The target is a Mor transcription activator family protein from Neisseriaceae. Its binding site is a largely hydrophobic helical surface bordered by loops and several charged side chains.

Target sequence: MGSKSRTNIKGDEVLTYIADKVTEVLNQRAVPKSVVAAAALAVSDGISETFGGQLIYFRIGHSNSSEERRLSIISDFETGNYSRGELASKYGISLQQVYRIFKSRLK

The starting design is an 80-residue, three-helix minibinder: MKTKYEQIDEAIEEIKDFFADLLKDDPSDDDMDVMLLSGLARNLMQKAIARDEGDEAIAEEKEAAVEEYREAIAARRAAQ

Predicted starting complex, target first:
């Protein structure tokens, strides 16, 4: 259900994406799963505590334009004319942000 | 075979690019912000690995580095 405040949606997604990235990188290095989970949580919680959500608020401070960009990215991809890498270049965002947009849409 | 710390350094370059993209649409887009965020994340990961390996002295050193990055971030935010 999408009744949550839009100002918190971007922040939660970024912290989750950071934790997922740490998990992926450490899993590739044969680090025990419990350590991977602890490290991902430590990084996510440490960033959240250090910034107090302000880094996320810088991004979310443009939340209307961010949502419009997200919808435009989804629309462009659905035309079949753009790869995910081309969308990253077109919209000036990382490939990881493009994957995040589609991961949350596809569930 | 590479050490876990060497593998984290390689991963930091990927995470650094992620953080650079995260800050790109912000008017305060700055290499210093990317460096501070990357340093914070690196030391948090290194602390967790050190604790798993039983290197509590290294874990405490990484915790001290984490606090230094947090103070630098706070000082930078106060100056802006």
């Amino acid at each position: 259900m999408g009744s949550k405040s839009r100002t918190n949606i971007k922040g939660d997604e970024v912290l989750t994406y950071i934790a997922d990235k740490v998990t992926e990188v450490l899993n590739q290095r044969a680090v025990p799963k419990s350590v991977v989970a602890a490290a991902a949580l430590a990084v996510s919680d440490g960033i959240s505590e250090t910034f107090g959500g302000q880094l996320i608020y810088f991004r979310i401070g443009h939340s209307n334009s961010s949502e419009e960009r997200r919808l435009s990215i989804i629309s462009d991809f659905e035309t079949g004319n753009y790869s995910r890498g081309e969308l990253a270049s077109k919209y000036g965002i990382s490939l990881q942000q493009v994957y995040r947009i589609f991961k949350s849409r596809l569930k | 075979m590479k050490t876990k710390y060497e593998q984290i350094d390689e991963a930091i370059e990927e995470i650094k690019d992620f953080f650079a993209d995260l800050l790109k649409d912000d008017p305060s887009d700055d290499d210093m912000d990317v460096m501070l965020l990357s340093g914070l994340a690196r030391n948090l990961m290194q602390k967790a690995i050190a604790r798993d390996e039983g290197d509590e002295a290294i874990a405490e050193e990484k915790e001290a580095a984490v606090e230094e990055y947090r103070e630098a971030i706070a000082a930078r935010r106060a100056a802006q």

Every structure and effect reported here comes from computational prediction, not measurement.

## Round 1: A41→F and I73→V

What happens when one binder side chain grows and another shrinks? A41, on helix 2, grazes target V43, while I73, on helix 3, rests against target T50 and F51.

The modelled interaction gets weaker, with no reliable placement of the binder. Crowding at 41 or lost packing at 73 could be responsible. The starting design remains the current lead.

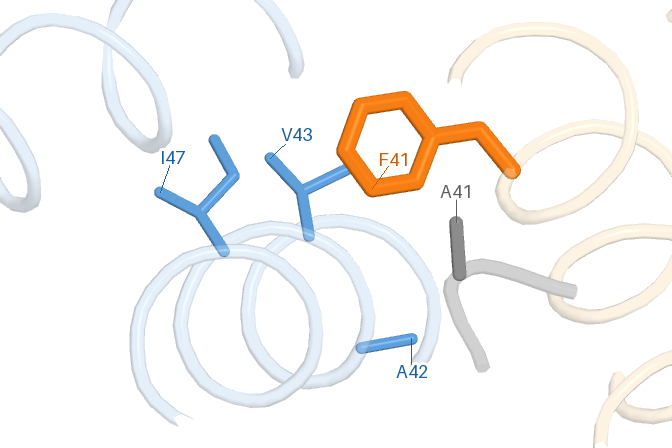
A41→F near target A42, V43 and I47, with the old side chain gray, the new one orange and target residues blue. In every panel, a dashed line is a polar contact in that particular model; some don't hold up in repeat predictions, and the text doesn't count them.

## Round 2: F18→L and L22→Y

Can helix 1 carry its aromatic ring one turn farther along? Binder F18 lies against target Y17 and I18, and L22 brushes target V14 and R59.

The pair is predicted to be deleterious and is dropped. The binder's position becomes uncertain, and neither change can be blamed alone.

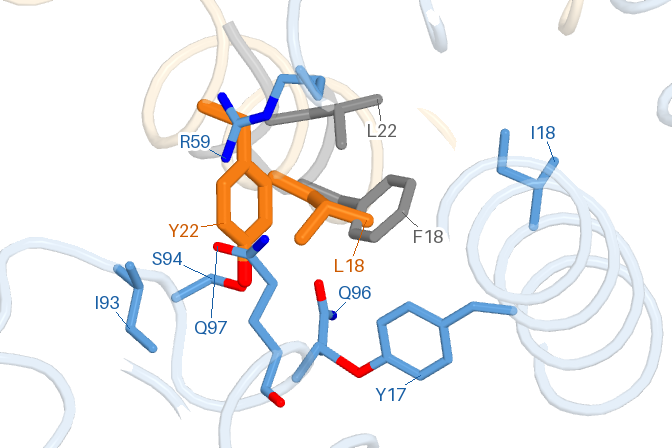
F18→L and L22→Y, overlaid on the earlier pose, with target residues including Y17, I18 and R59.

## Round 3: D29→F and A74→R

What do larger side chains do at binder D29, in a loop, and A74, on helix 3? Neither has a consistent target contact.

Together the changes are predicted to stabilize the complex, and this variant becomes the current lead. F29 meets target F51 and F58, while R74 lies against target T50 and hydrogen bonds to the backbone of E49 and T50.

The binder also shifts: F19 reaches target I47, M45 reaches L26, and R70 bonds to the G46 backbone. Binder D25 loses its salt bridge to R59, and L40 leaves T50. Aromatic packing and backbone hydrogen bonds may both contribute to the gain.

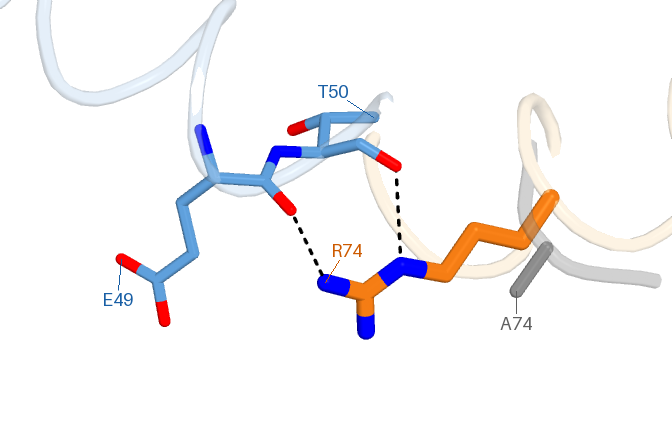
A74→R beside target E49 and T50.

## Round 4: R74→E

Does the charge at binder position 74 matter? Glutamate replaces the arginine that bonds to the target backbone at E49 and T50.

The reversal is computed to be unfavorable, so R74 stays. E74 only skims T50, and binder R70 loses its bond to target G46. The likely reason is that glutamate cannot donate hydrogen bonds to backbone carbonyls, and target E49 may also repel it.

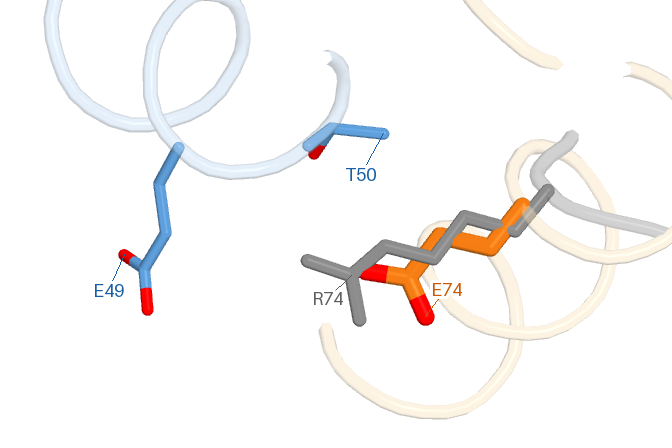
R74→E beside target E49 and T50.

## Round 5: F18→Q

How does a polar amide fare in place of binder F18, whose ring contacts target Y17, I18 and K21?

It is predicted to be severely damaging, leaving no dependable pose, and F18 stays. Glutamine is probably a poor partner for the nonpolar surfaces of these target side chains.

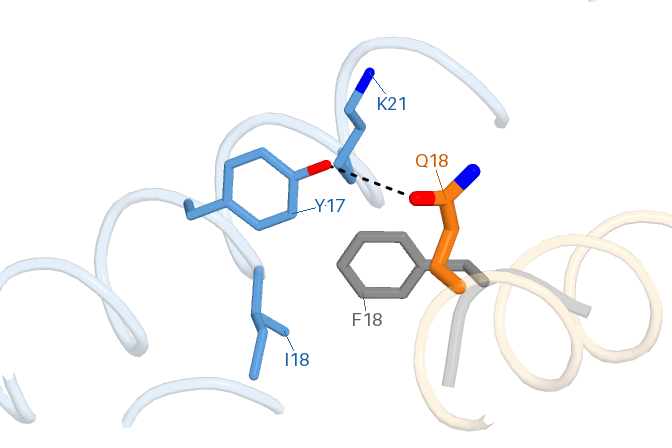
F18→Q with target Y17, I18 and K21.

## Round 6: L44→F

Is there room for a ring at binder L44, where helix 2 sits against target A42, V43 and G46?

The modelled interaction gets much weaker, and L44 is retained. No clear arrangement emerges, but tiny A42 and G46 probably let the helices approach too closely to admit phenylalanine.

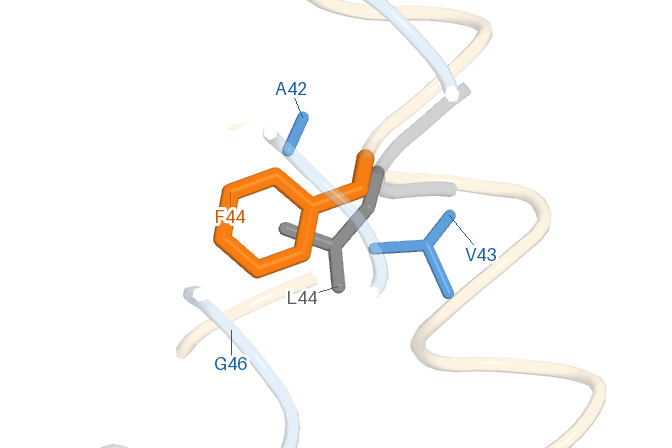
L44→F, overlaid on the earlier pose, with target A42, V43 and G46.

## Round 7: F18→V

Can a small hydrophobic residue stand in for binder F18 against target Y17, I18 and K21?

The change is predicted to be neutral, and the current lead stands. V18 keeps only the K21 contact, but binder L22 now reaches target I60, and L23 reaches F58. These additions may offset the loss of the ring.

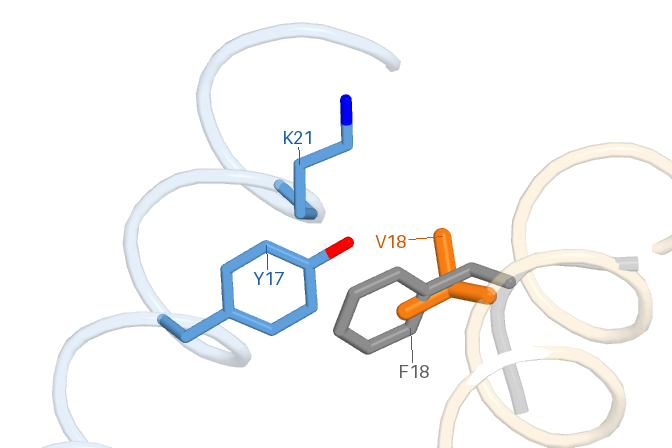
F18→V near target Y17 and K21, with the old binder overlaid on the new pose.

## Round 8: I8→V

What does removing one carbon do at binder I8, a helix 1 residue in faint contact with target L26?

The change is predicted to be beneficial, and V8 joins the current lead. Valine touches L26 just as lightly, so the contacts do not explain the gain.

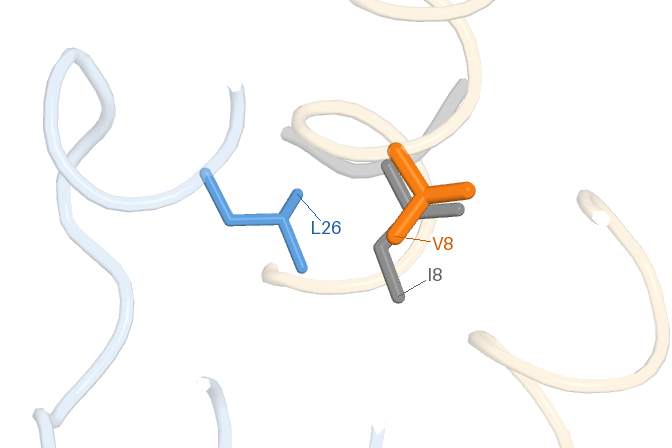
I8→V beside target L26.

## Round 9: I15→Q

How does the middle of helix 1 respond to glutamine? Binder I15 nestles against target V22 and V25.

The change is predicted to destabilize the complex greatly, and I15 stays. The binder cannot be placed with confidence, plausibly because two valine side chains offer a buried amide no hydrogen bond partners.

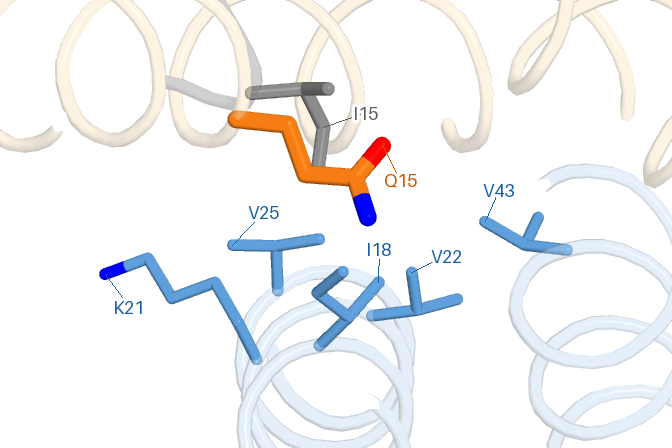
I15→Q, overlaid on the earlier pose, with target residues including V22 and V25.

## Round 10: R70→D

Can aspartate replace binder R70? This helix 3 arginine lies along target E49 and T50, hydrogen bonding to T50 and the G46 backbone.

The swap is computed to be highly unfavorable and is discarded. Although its geometry is uncertain, aspartate is presumably too short, lacks the necessary donors and brings negative charge toward E49.

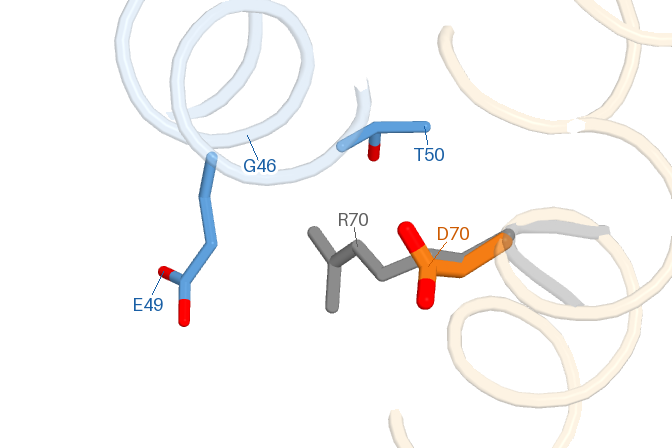
R70→D, overlaid on the earlier pose, with target G46, E49 and T50.

## Round 11: K4→D

What follows from reversing a charge near the start of helix 1, where binder K4 leans on P32 in a target loop?

The change is predicted to be advantageous, and D4 enters the current lead. It makes only glancing contact with target A30, V31, P32 and V35, while binder M45 loses target L26 and A48 loses A39. These contacts do not account for the gain. One possibility is that aspartate suits the partial positive charge at the helix's amino end.

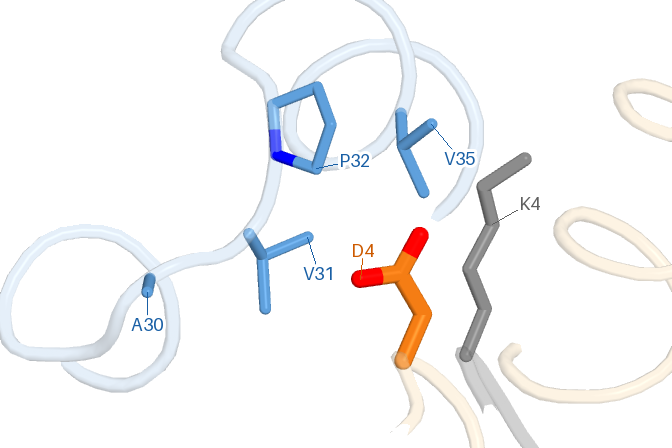
K4→D with target A30, V31, P32 and V35.

## Round 12: D52→S

Does helix 2 need an acid at binder D52, which rests on target V35?

Serine is predicted to be tolerated, with no real gain, so D52 stays. S52 hardly reaches V35, while binder A48 regains target A39. Valine offers no charged partner, which may explain why the acid is dispensable.

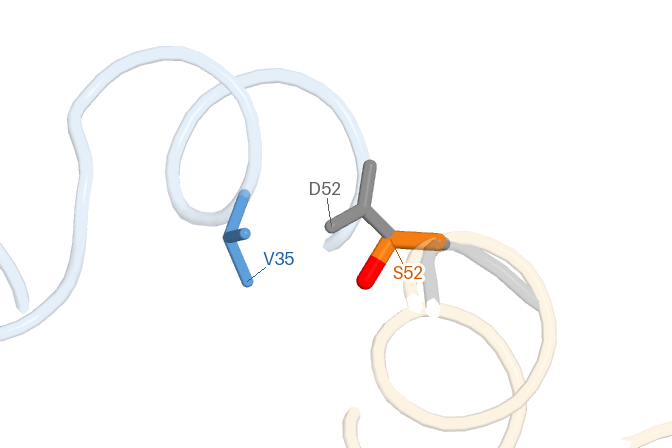
D52→S beside target V35.

## Round 13: Q7→R and F18→D

What do two new charges do on helix 1? Binder Q7 contacts target R29 and V31, and F18 covers target Y17, I18 and K21.

The modelled interaction gets weaker, and neither change is kept. R7 holds only V31, while D18 touches Y17 and K21 and hydrogen bonds to Y17 but leaves I18. Binder E14 gains a salt bridge to target K21 and A48 contacts A39, but E10 loses its hydrogen bond to R29 and I15 loses V22. Reduced hydrophobic packing may outweigh the additions, though the two changes cannot be separated.

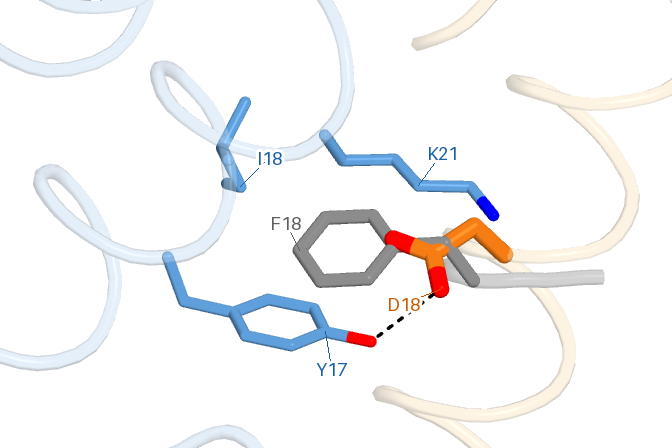
F18→D with target Y17, I18 and K21.

## Round 14: V8→E and L44→Y

How do an acid at the edge and a ring at the center combine? Binder V8 grazes target L26, and L44 fits against target A42, V43 and G46.

The pair is predicted to be strongly deleterious, yields no trustworthy pose and is dropped. Tyrosine may crowd the site, as suspected for phenylalanine in round 6, although E8 could also contribute.

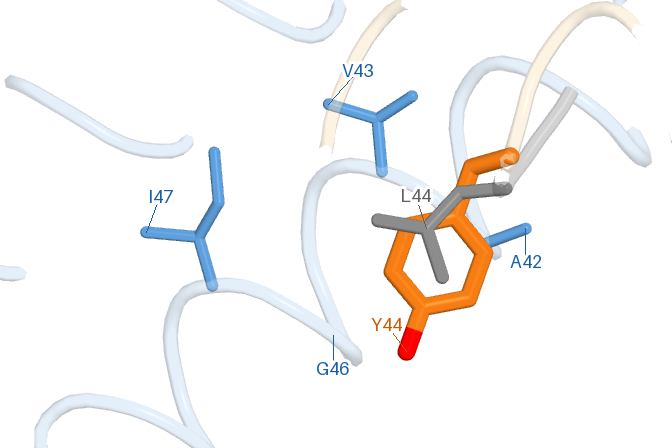
L44→Y with target A42, V43, G46 and I47.

## Round 15: F18→I

How does branched isoleucine compare with binder F18 on target Y17, I18 and K21?

The modelled interaction stays about as strong, and the current lead keeps F18. The isoleucine contacts target K21 and V22, while binder A48 loses target A38. As with valine, nonpolar packing seems sufficient without a ring.

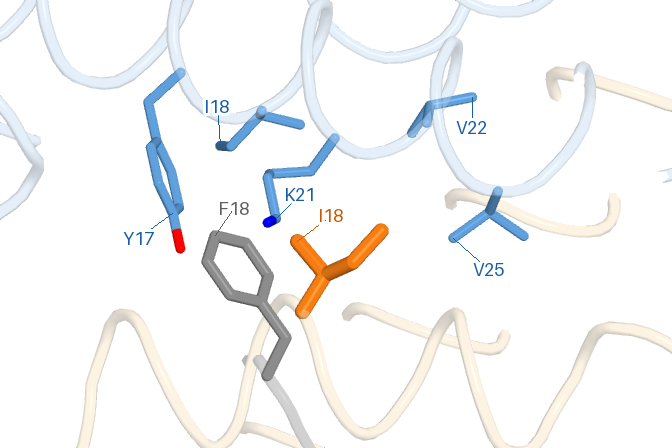
F18→I with target Y17, I18, K21, V22 and V25.

## Round 16: M45→D

Can a short acid take over from binder M45, which extends from helix 2 onto target A39 and V43?

The change is predicted to destabilize the complex sharply, so M45 stays. No well-defined pose results, probably because burying a charge against these nonpolar residues is costly.

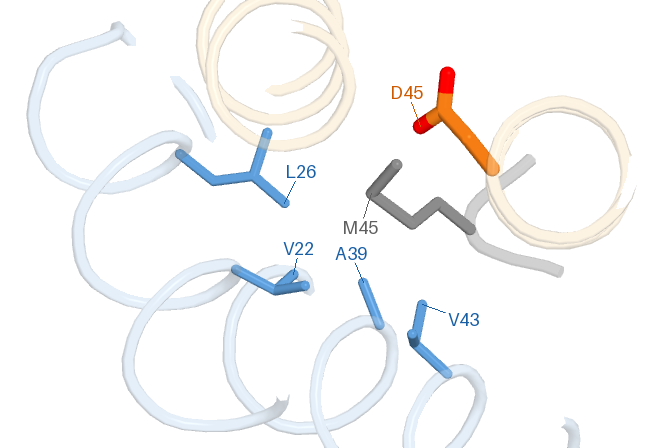
M45→D, overlaid on the earlier pose, with target V22, L26, A39 and V43.

## What the predictions favor

The best design is the round 11 variant, which carries K4→D, I8→V, D29→F and A74→R. Its modelled interaction is far stronger than that of the starting design.

Its sequence: MKTDYEQVDEAIEEIKDFFADLLKDDPSFDDMDVMLLSGLARNLMQKAIARDEGDEAIAEEKEAAVEEYREAIRARRAAQ

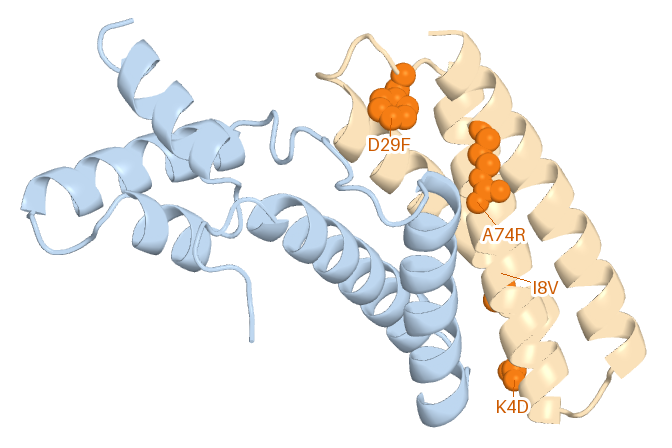
The whole final complex, with the target pale blue, the binder pale orange and side chains that differ from the start as orange spheres.

The predictions favor a hydrophobic center, with binder I15 on target V22 and V25, L44 on A42, V43 and G46, and M45 on A39 and V43. Binder position 18 accepts phenylalanine, valine or isoleucine. On helix 3, they favor long hydrogen bond donors, with R70 and R74 reaching the target backbone at G46, E49 and T50.

At the binder's margins, D4 and V8 are preferred for unclear reasons, and position 52 takes aspartate or serine. F29 is supported only together with R74, and its aromatic contacts do not persist in the final model.

The predictions argue against glutamine at binder positions 15 and 18, acids at 45, 70 and 74, and aromatic rings at 44.